# A helical minibinder against a DUF4145 domain-containing protein

The starting design is a 63-residue minibinder whose two helices lie against a mostly helical face of its target, a DUF4145 domain-containing protein from Bacillota. All structures and binding effects here are model predictions, and experiments might show something different.

Target sequence: MGLGLEFFQFDTCAYPKDERIILYELPKIVEQSYAEAVKCEKAKAYIACTVMVGRALEAVCKDFVPETKTIHHGLKKMNENGFVSEEILEWANELKYLRNHGAHASNIEISDKDSKDALDFLQAILEILYHLRPRFNDIKNRHSK

Starting binder sequence: QRMSLDDLAEAVYDSFAELGRRLKARRREARRRGESPEETRAAVREMFREHYRAVRQLIRENQ

The predicted pose of the binder on its target:
Amino acid sequence: MGLGLEFFQFDTCAYPKDERIILYELPKIVEQSYAEAVKCEKAKAYIACTVMVGRALEAVCKDFVPETKTIHHGLKKMNENGFVSEEILEWANELKYLRNHGAHASNIEISDKDSKDALDFLQAILEILYHLRPRFNDIKNRHSK
Amino acid sequence: QRMSLDDLAEAVYDSFAELGRRLKARRREARRRGESPEETRAAVREMFREHYRAVRQLIRENQ
Repeated sequence: MGLGLEFFQFDTCAYPKDERIILYELPKIVEQSYAEAVKCEKAKAYIACTVMVGRALEAVCKDFVPETKTIHHGLKKMNENGFVSEEILEWANELKYLRNHGAHASNIEISDKDSKDALDFLQAILEILYHLRPRFNDIKNRHSK
Repeated sequence: QRMSLDDLAEAVYDSFAELGRRLKARRREARRRGESPEETRAAVREMFREHYRAVRQLIRENQ
């Protein structure tokens, strides 16, 4: 009895669709940093996960803005050029706030939810910049204020 | 069934624009109510979390 072998009895669209798998091309450094961030999150190394998200974001910024000094500076320049929204800048600031207060603060810790939030942010940026970029930029230019 | 890539990009753009309006309103309300900064930050993070999950779901459903 076919060992369920094809397992086509699974109604699966692909188990990894809900996972952190990226189906479009990324610069190698970005891809490697993202993959490490996912490994860290799965291993419950939440501080390390956010560090790797930061590395991936820095690599993205340097891909678009080679003179990037900080992630915030790079994202701000990318927003000025129409590549990312103000809401993404705002989220980056919230992540920086969390990291700045995690070391000594008053028991603020980097949790599972924090690392998932950081990965979700990173995935949204990657999707916008590397999958939807041509069309998203066109639409944003039409709506530009 | 599935959106064209152009329609998907427009839906994603519109969802971020709507998020921006909701964040501004939420922060205005927080100031009126005198919320603690911690309460406001938690609410904003939840709004971002819900938003990014919805965007990923939208993209996945149309890939």

The binder's first helix runs from target Arg135 and Ile139, across a hydrophobic stretch formed by Leu132, Ile128 and Ile88, to the acidic Glu90 and Glu94. Its second helix returns past target Asp117, Trp91 and Ala124, ending near Glu127 and His131.

## Along the first helix

Introduced into the binder, G20A leaves the predicted affinity about the same. The glycine only grazes target Glu87, and so does the alanine, so the added methyl group appears to fit without finding anything new to grip. The starting design remains the running best.

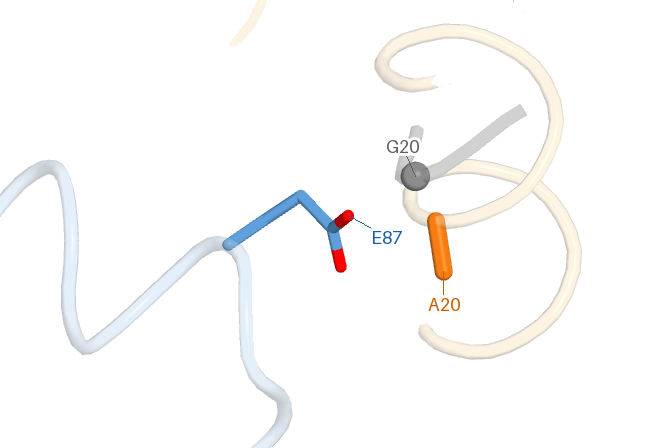
G20A beside target Glu87, with the old side chain in gray, the new one in orange and target residues in blue. Only one of the repeated predictions is pictured each time, with dashes for its possible hydrogen bonds; the discussion ignores those that don't recur across predictions.

The modeled complex suggests that Y13H, versus the running best, hardly changes binding. Tyrosine rests against target Phe136 and Lys140, while histidine keeps Phe136 and trades Lys140 for Ile139. The smaller ring seems an adequate substitute, but the swap is not kept.

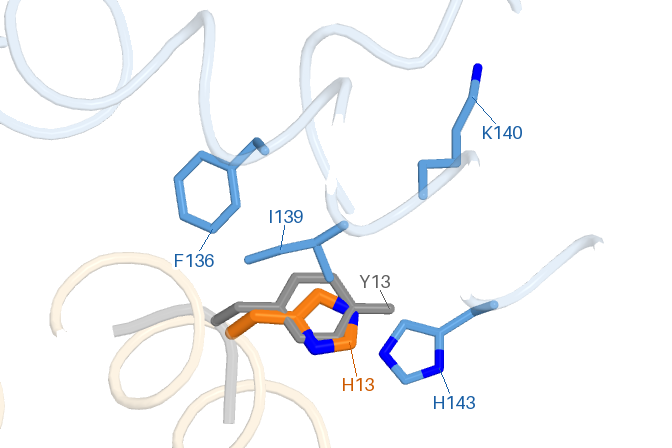
Y13H with target Phe136, Ile139, Lys140 and His143.

The modeled interface after L8I is plausibly as stable as before. Leucine just brushes target Leu132, and isoleucine makes no lasting contact, so there was probably little to lose. Binder Phe16 and Leu19 pick up target Trp91 as binder Arg45 leaves it, with no net benefit.

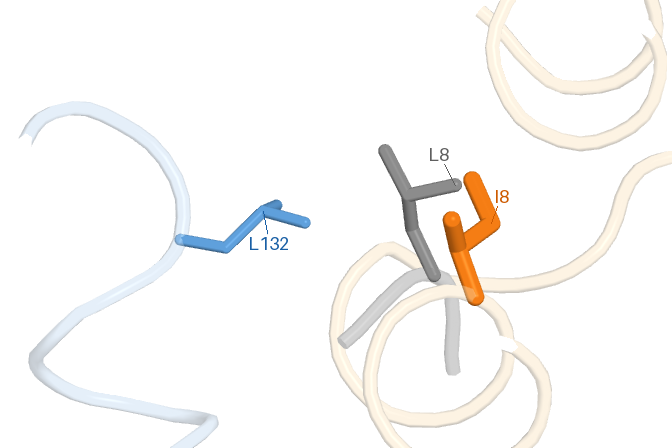
L8I beside target Leu132.

With L5D in the binder, the computed affinity is conserved. Leucine lies along target Arg135, whereas aspartate scarcely reaches it. An acid beside an arginine might form a salt bridge, but none appears here, and the leucine stays.

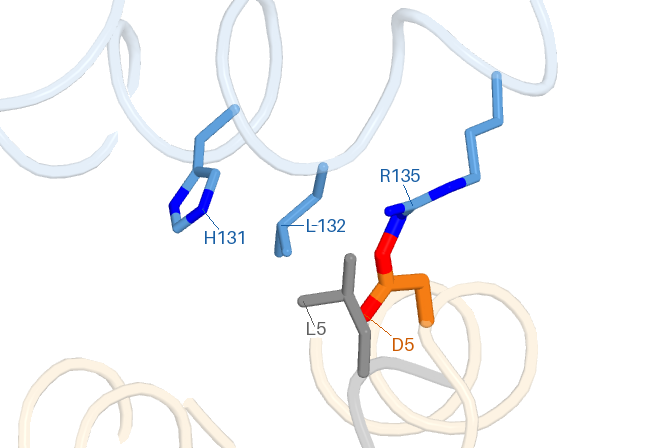
L5D with target His131, Leu132 and Arg135.

## The charged margins

The model suggests that R49A does not appreciably change binding. The binder's arginine forms a salt bridge with target Asp117 but also sits near the positive target Lys113. Alanine removes both attraction and repulsion, and binder Glu46 now pairs with that lysine. These effects may roughly cancel, and the swap is not carried forward.

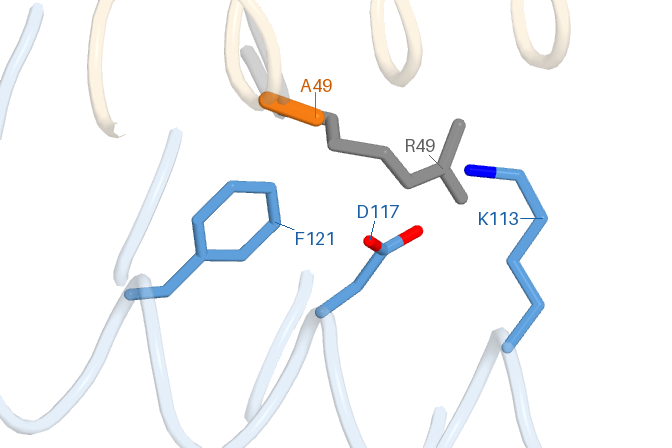
R49A with target Lys113, Asp117 and Phe121.

After R27P, the interface is predicted to be less stable. Binder Arg27 forms salt bridges with target Glu90 and Glu94, and the mutant cannot be placed reliably on the target. Proline removes the charge and lacks the backbone amide hydrogen a helix needs, so either loss could be responsible.

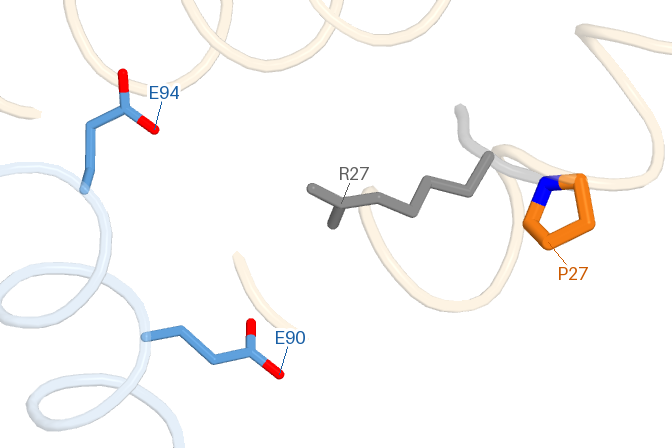
R27P with target Glu90 and Glu94.

E10W gives an expected affinity much like that of the running best. Glutamate leans on target Ile139, and tryptophan keeps that contact while extending to target His143. The extra surface brings no evident gain, perhaps because it lies at the edge of the site, and the glutamate stays.

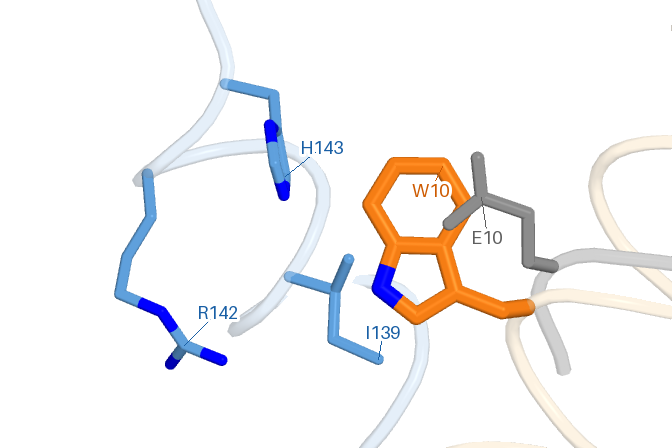
E10W with target Ile139, Arg142 and His143.

The modeled complex suggests that R49E and I59D together loosen binding greatly. In the running best, binder Arg49 pairs with target Asp117 and binder Ile59 rests on target Glu127; the mutant has no trustworthy placement. Each swap would put an acid beside a target acid, so repulsion is a reasonable guess, though their effects cannot be separated.

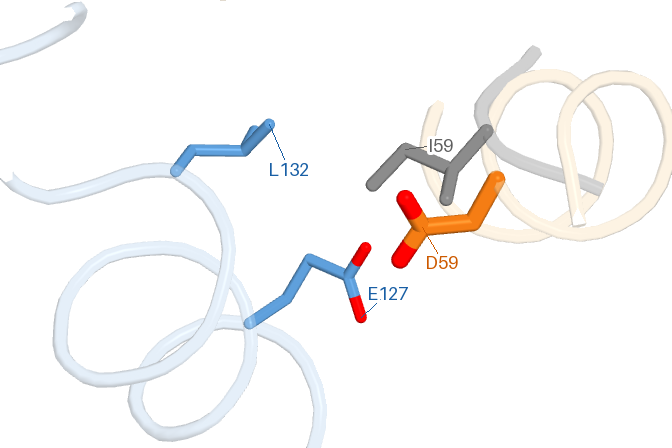
I59D laid onto the earlier design's pose, with target Glu127 and Leu132.

## From target Ile88 to Ile139

The modeled interface after L8D and F16R is plausibly less stable. Binder Leu8 only skims target Leu132, but binder Phe16 nestles against target Ile88 and Ile128. The mutant's position is too uncertain to read new contacts from. Bringing charges onto this greasy surface is probably costly, although either swap could dominate.

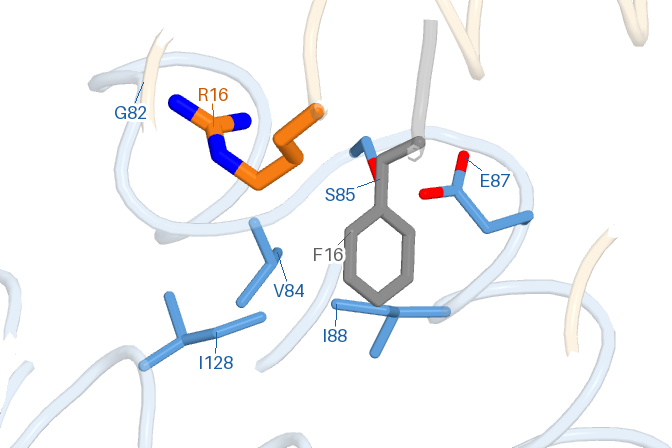
F16R with target Ser85, Glu87, Ile88 and Ile128 among the surrounding residues.

Introduced into the binder, Y13V conserves the predicted affinity. Valine gives up the tyrosine's packing against target Phe136 and Lys140 and finds no steady replacement. Taken with the histidine mutant, this suggests that the ring at binder position 13 contributes little.

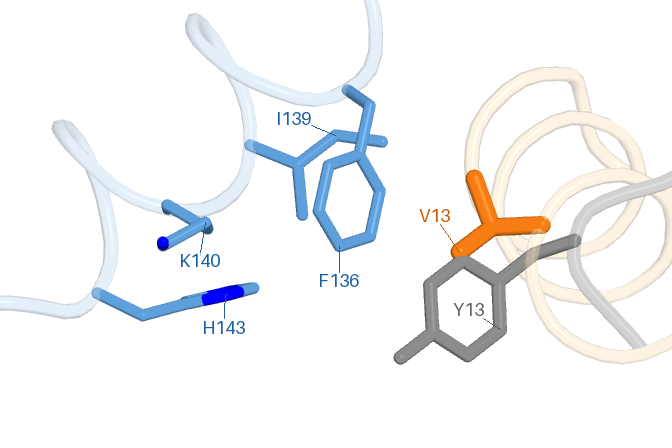
Y13V with target Phe136, Ile139, Lys140 and His143.

In the model, F16M neither tightens nor loosens binding noticeably. Methionine keeps the phenylalanine's contact with target Ile128 and exchanges Ile88 for Glu87. A flexible hydrophobic side chain apparently serves as well as an aromatic one here.

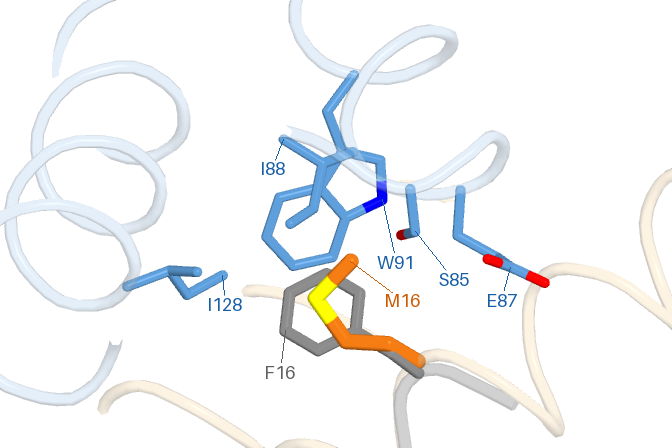
F16M with target Glu87, Ile88, Trp91 and Ile128.

After E10S, the interface is expected to be about as stable as before. Serine retains only a trace of the glutamate's contact with target Ile139. Since large, small and acidic residues fare alike, binder position 10 looks permissive.

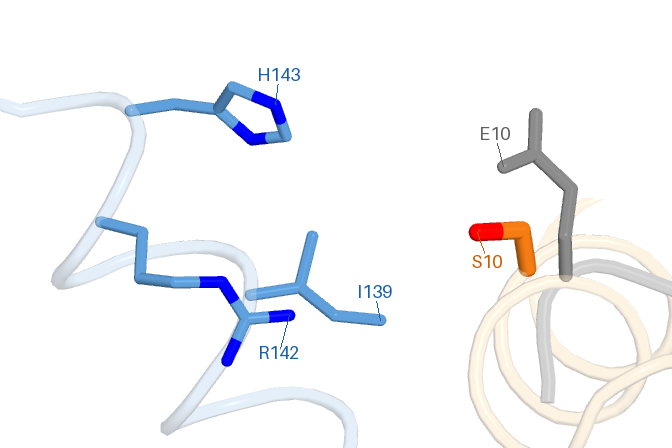
E10S with target Ile139, Arg142 and His143.

V12Q compromises the predicted affinity. Valine sits against target Leu132, and with glutamine the binder finds no dependable orientation. A longer, polar side chain is probably hard to accommodate on that nonpolar surface. The starting design is still the running best.

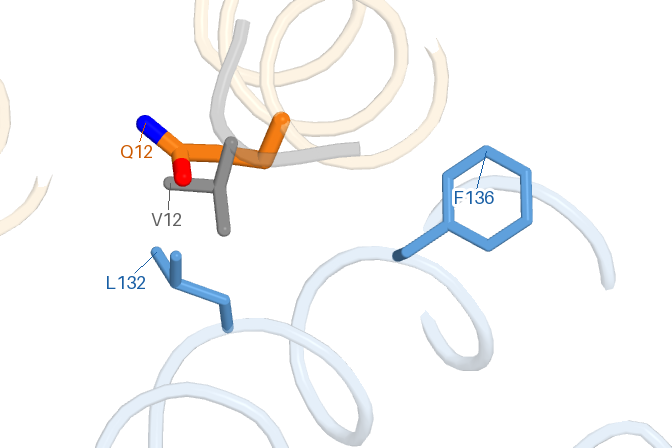
V12Q with target Leu132 and Phe136.

## Along the second helix

The modeled complex suggests that Y52F tightens binding to the target. Both rings contact target Trp91 and Ala124, but phenylalanine exchanges Asp120 for Phe121. Removing the hydroxyl likely lets the ring settle among hydrophobic neighbors without burying a polar group. Elsewhere, binder Leu8, Phe48 and Gln63 gain packing against target Leu132, Glu87 and Leu23, respectively. This mutant becomes the running best.

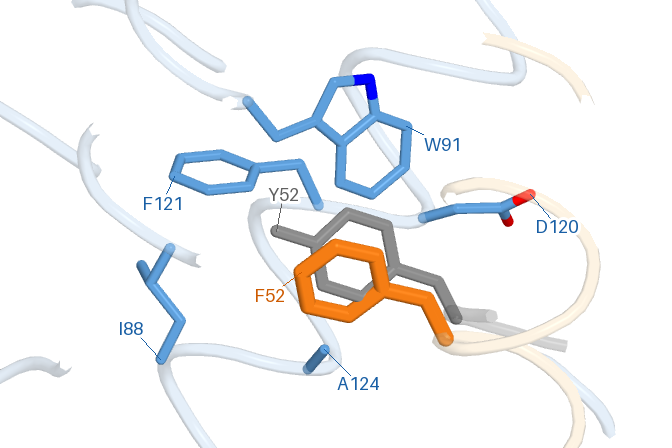
Y52F with target Trp91, Asp120, Phe121 and Ala124.

With Q1Y and I59L added, the modeled interface is plausibly more stable. Neither residue at binder position 1 holds a target contact. At position 59, isoleucine meets target Glu127, while leucine also reaches Ile128 and His131. That histidine gains packing from binder Leu8 and a backbone hydrogen bond involving binder Asn62. The contacts point toward the leucine, whose branch lies farther from the backbone, but no mutant isolates it. Both swaps are carried forward.

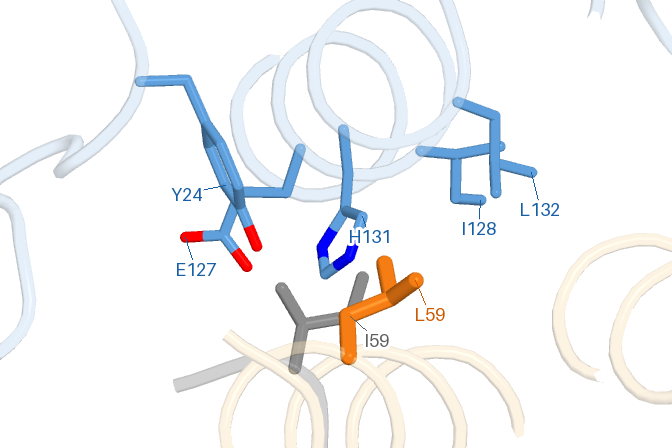
I59L with target Glu127, Ile128, His131 and Leu132.

Introduced into this binder, R56N greatly improves the predicted affinity. In the running best, the arginine lies across target Gln123, Ala124 and Glu127, forms a salt bridge with that glutamate, and hydrogen-bonds to the backbone of target Glu19. Asparagine instead bonds to the backbone of target Asp120 and Ala124.

The binder also shifts, bringing its Leu5, Glu10 and Val12 onto target His131, Ile139 and Ile128, respectively, while giving up some other first-helix contacts. A short amide may let the helices seat better than a long arginine allows, outweighing the lost salt bridge. This mutant is the new running best.

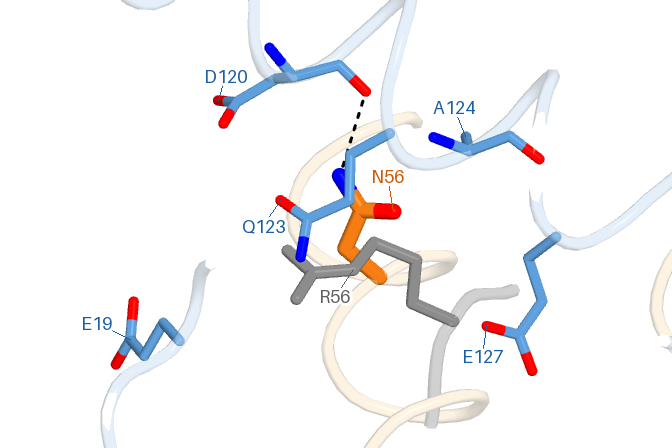
R56N with target Glu19, Asp120, Gln123, Ala124 and Glu127.

The model suggests that R49H with R53E loosens binding sharply. Binder Arg49 by now lies against target Trp91, Lys113 and Asp117, with a salt bridge to the aspartate; histidine keeps only a hydrogen bond to it. Binder Arg53 has no steady contact, and its replacement just grazes target Lys116. Lost packing and reduced positive charge near an acidic surface may both matter. Still, alanine at position 49 was tolerated in the starting design, so the loss cannot be pinned on that position. Neither swap is kept.

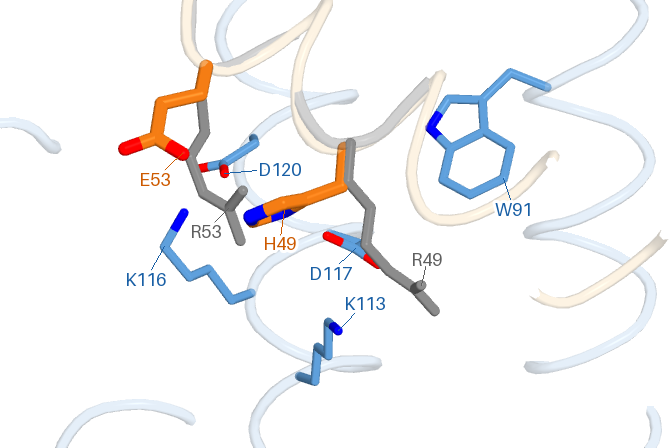
R49H and R53E with target Trp91, Lys113, Lys116, Asp117 and Asp120.

The interface after F52M is predicted to be less stable. Methionine still reaches target Trp91 and Phe121 but loses the phenylalanine's contact with Ala124. Hydrophobicity alone seems insufficient, and a flat, rigid ring probably fills this space better. The phenylalanine stays.

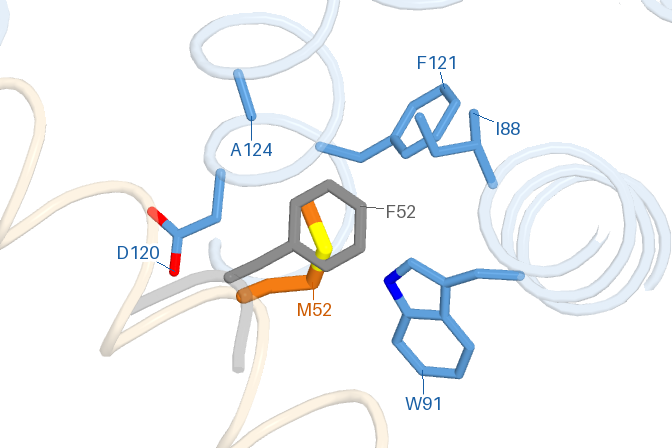
F52M with target Trp91, Phe121 and Ala124.

## The whole interface

The best design overall carries Q1Y, Y52F, R56N and I59L. It is predicted to bind far better than the starting design, and its interface is modeled with confidence.

Final binder sequence: YRMSLDDLAEAVYDSFAELGRRLKARRREARRRGESPEETRAAVREMFREHFRAVNQLLRENQ

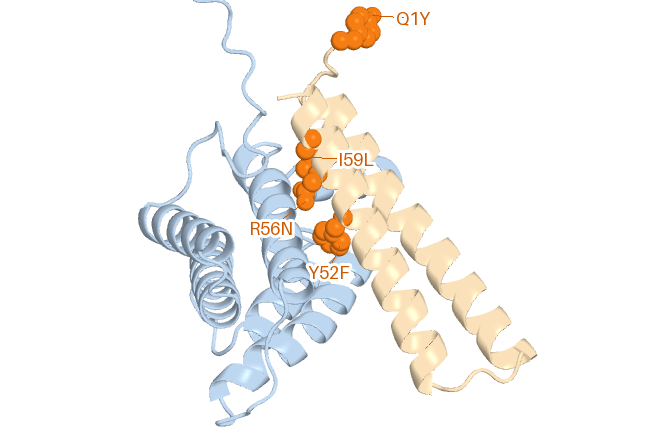
The final complex, with the target in pale blue, the binder in pale orange and side chains that differ from the start as orange spheres.

The predictions favor a close-fitting second helix, with phenylalanine at binder position 52 against target Trp91, Phe121 and Ala124, and a short asparagine at 56 bonding to the target backbone. Leucine at 59 is also favored, though it arrived with Q1Y and retains only its contact with target Glu127 in the final model. On the first helix, they favor a small hydrophobic residue at 12 and a larger one, phenylalanine or methionine, at 16, both against target Ile128. Around this core, binder Arg27, Arg45 and Arg49 meet target Glu90, Glu94 and Asp117, although the value of each salt bridge is uncertain.

Binder positions 5, 10, 13 and 20 tolerate the swaps tried in the starting design, as position 8 does isoleucine. The predictions disfavor proline at 27, glutamine at 12, and tyrosine or methionine in place of phenylalanine at 52. Less certainly, because the evidence comes from paired swaps, they argue against placing charges on the hydrophobic stretch or making the second helix more acidic.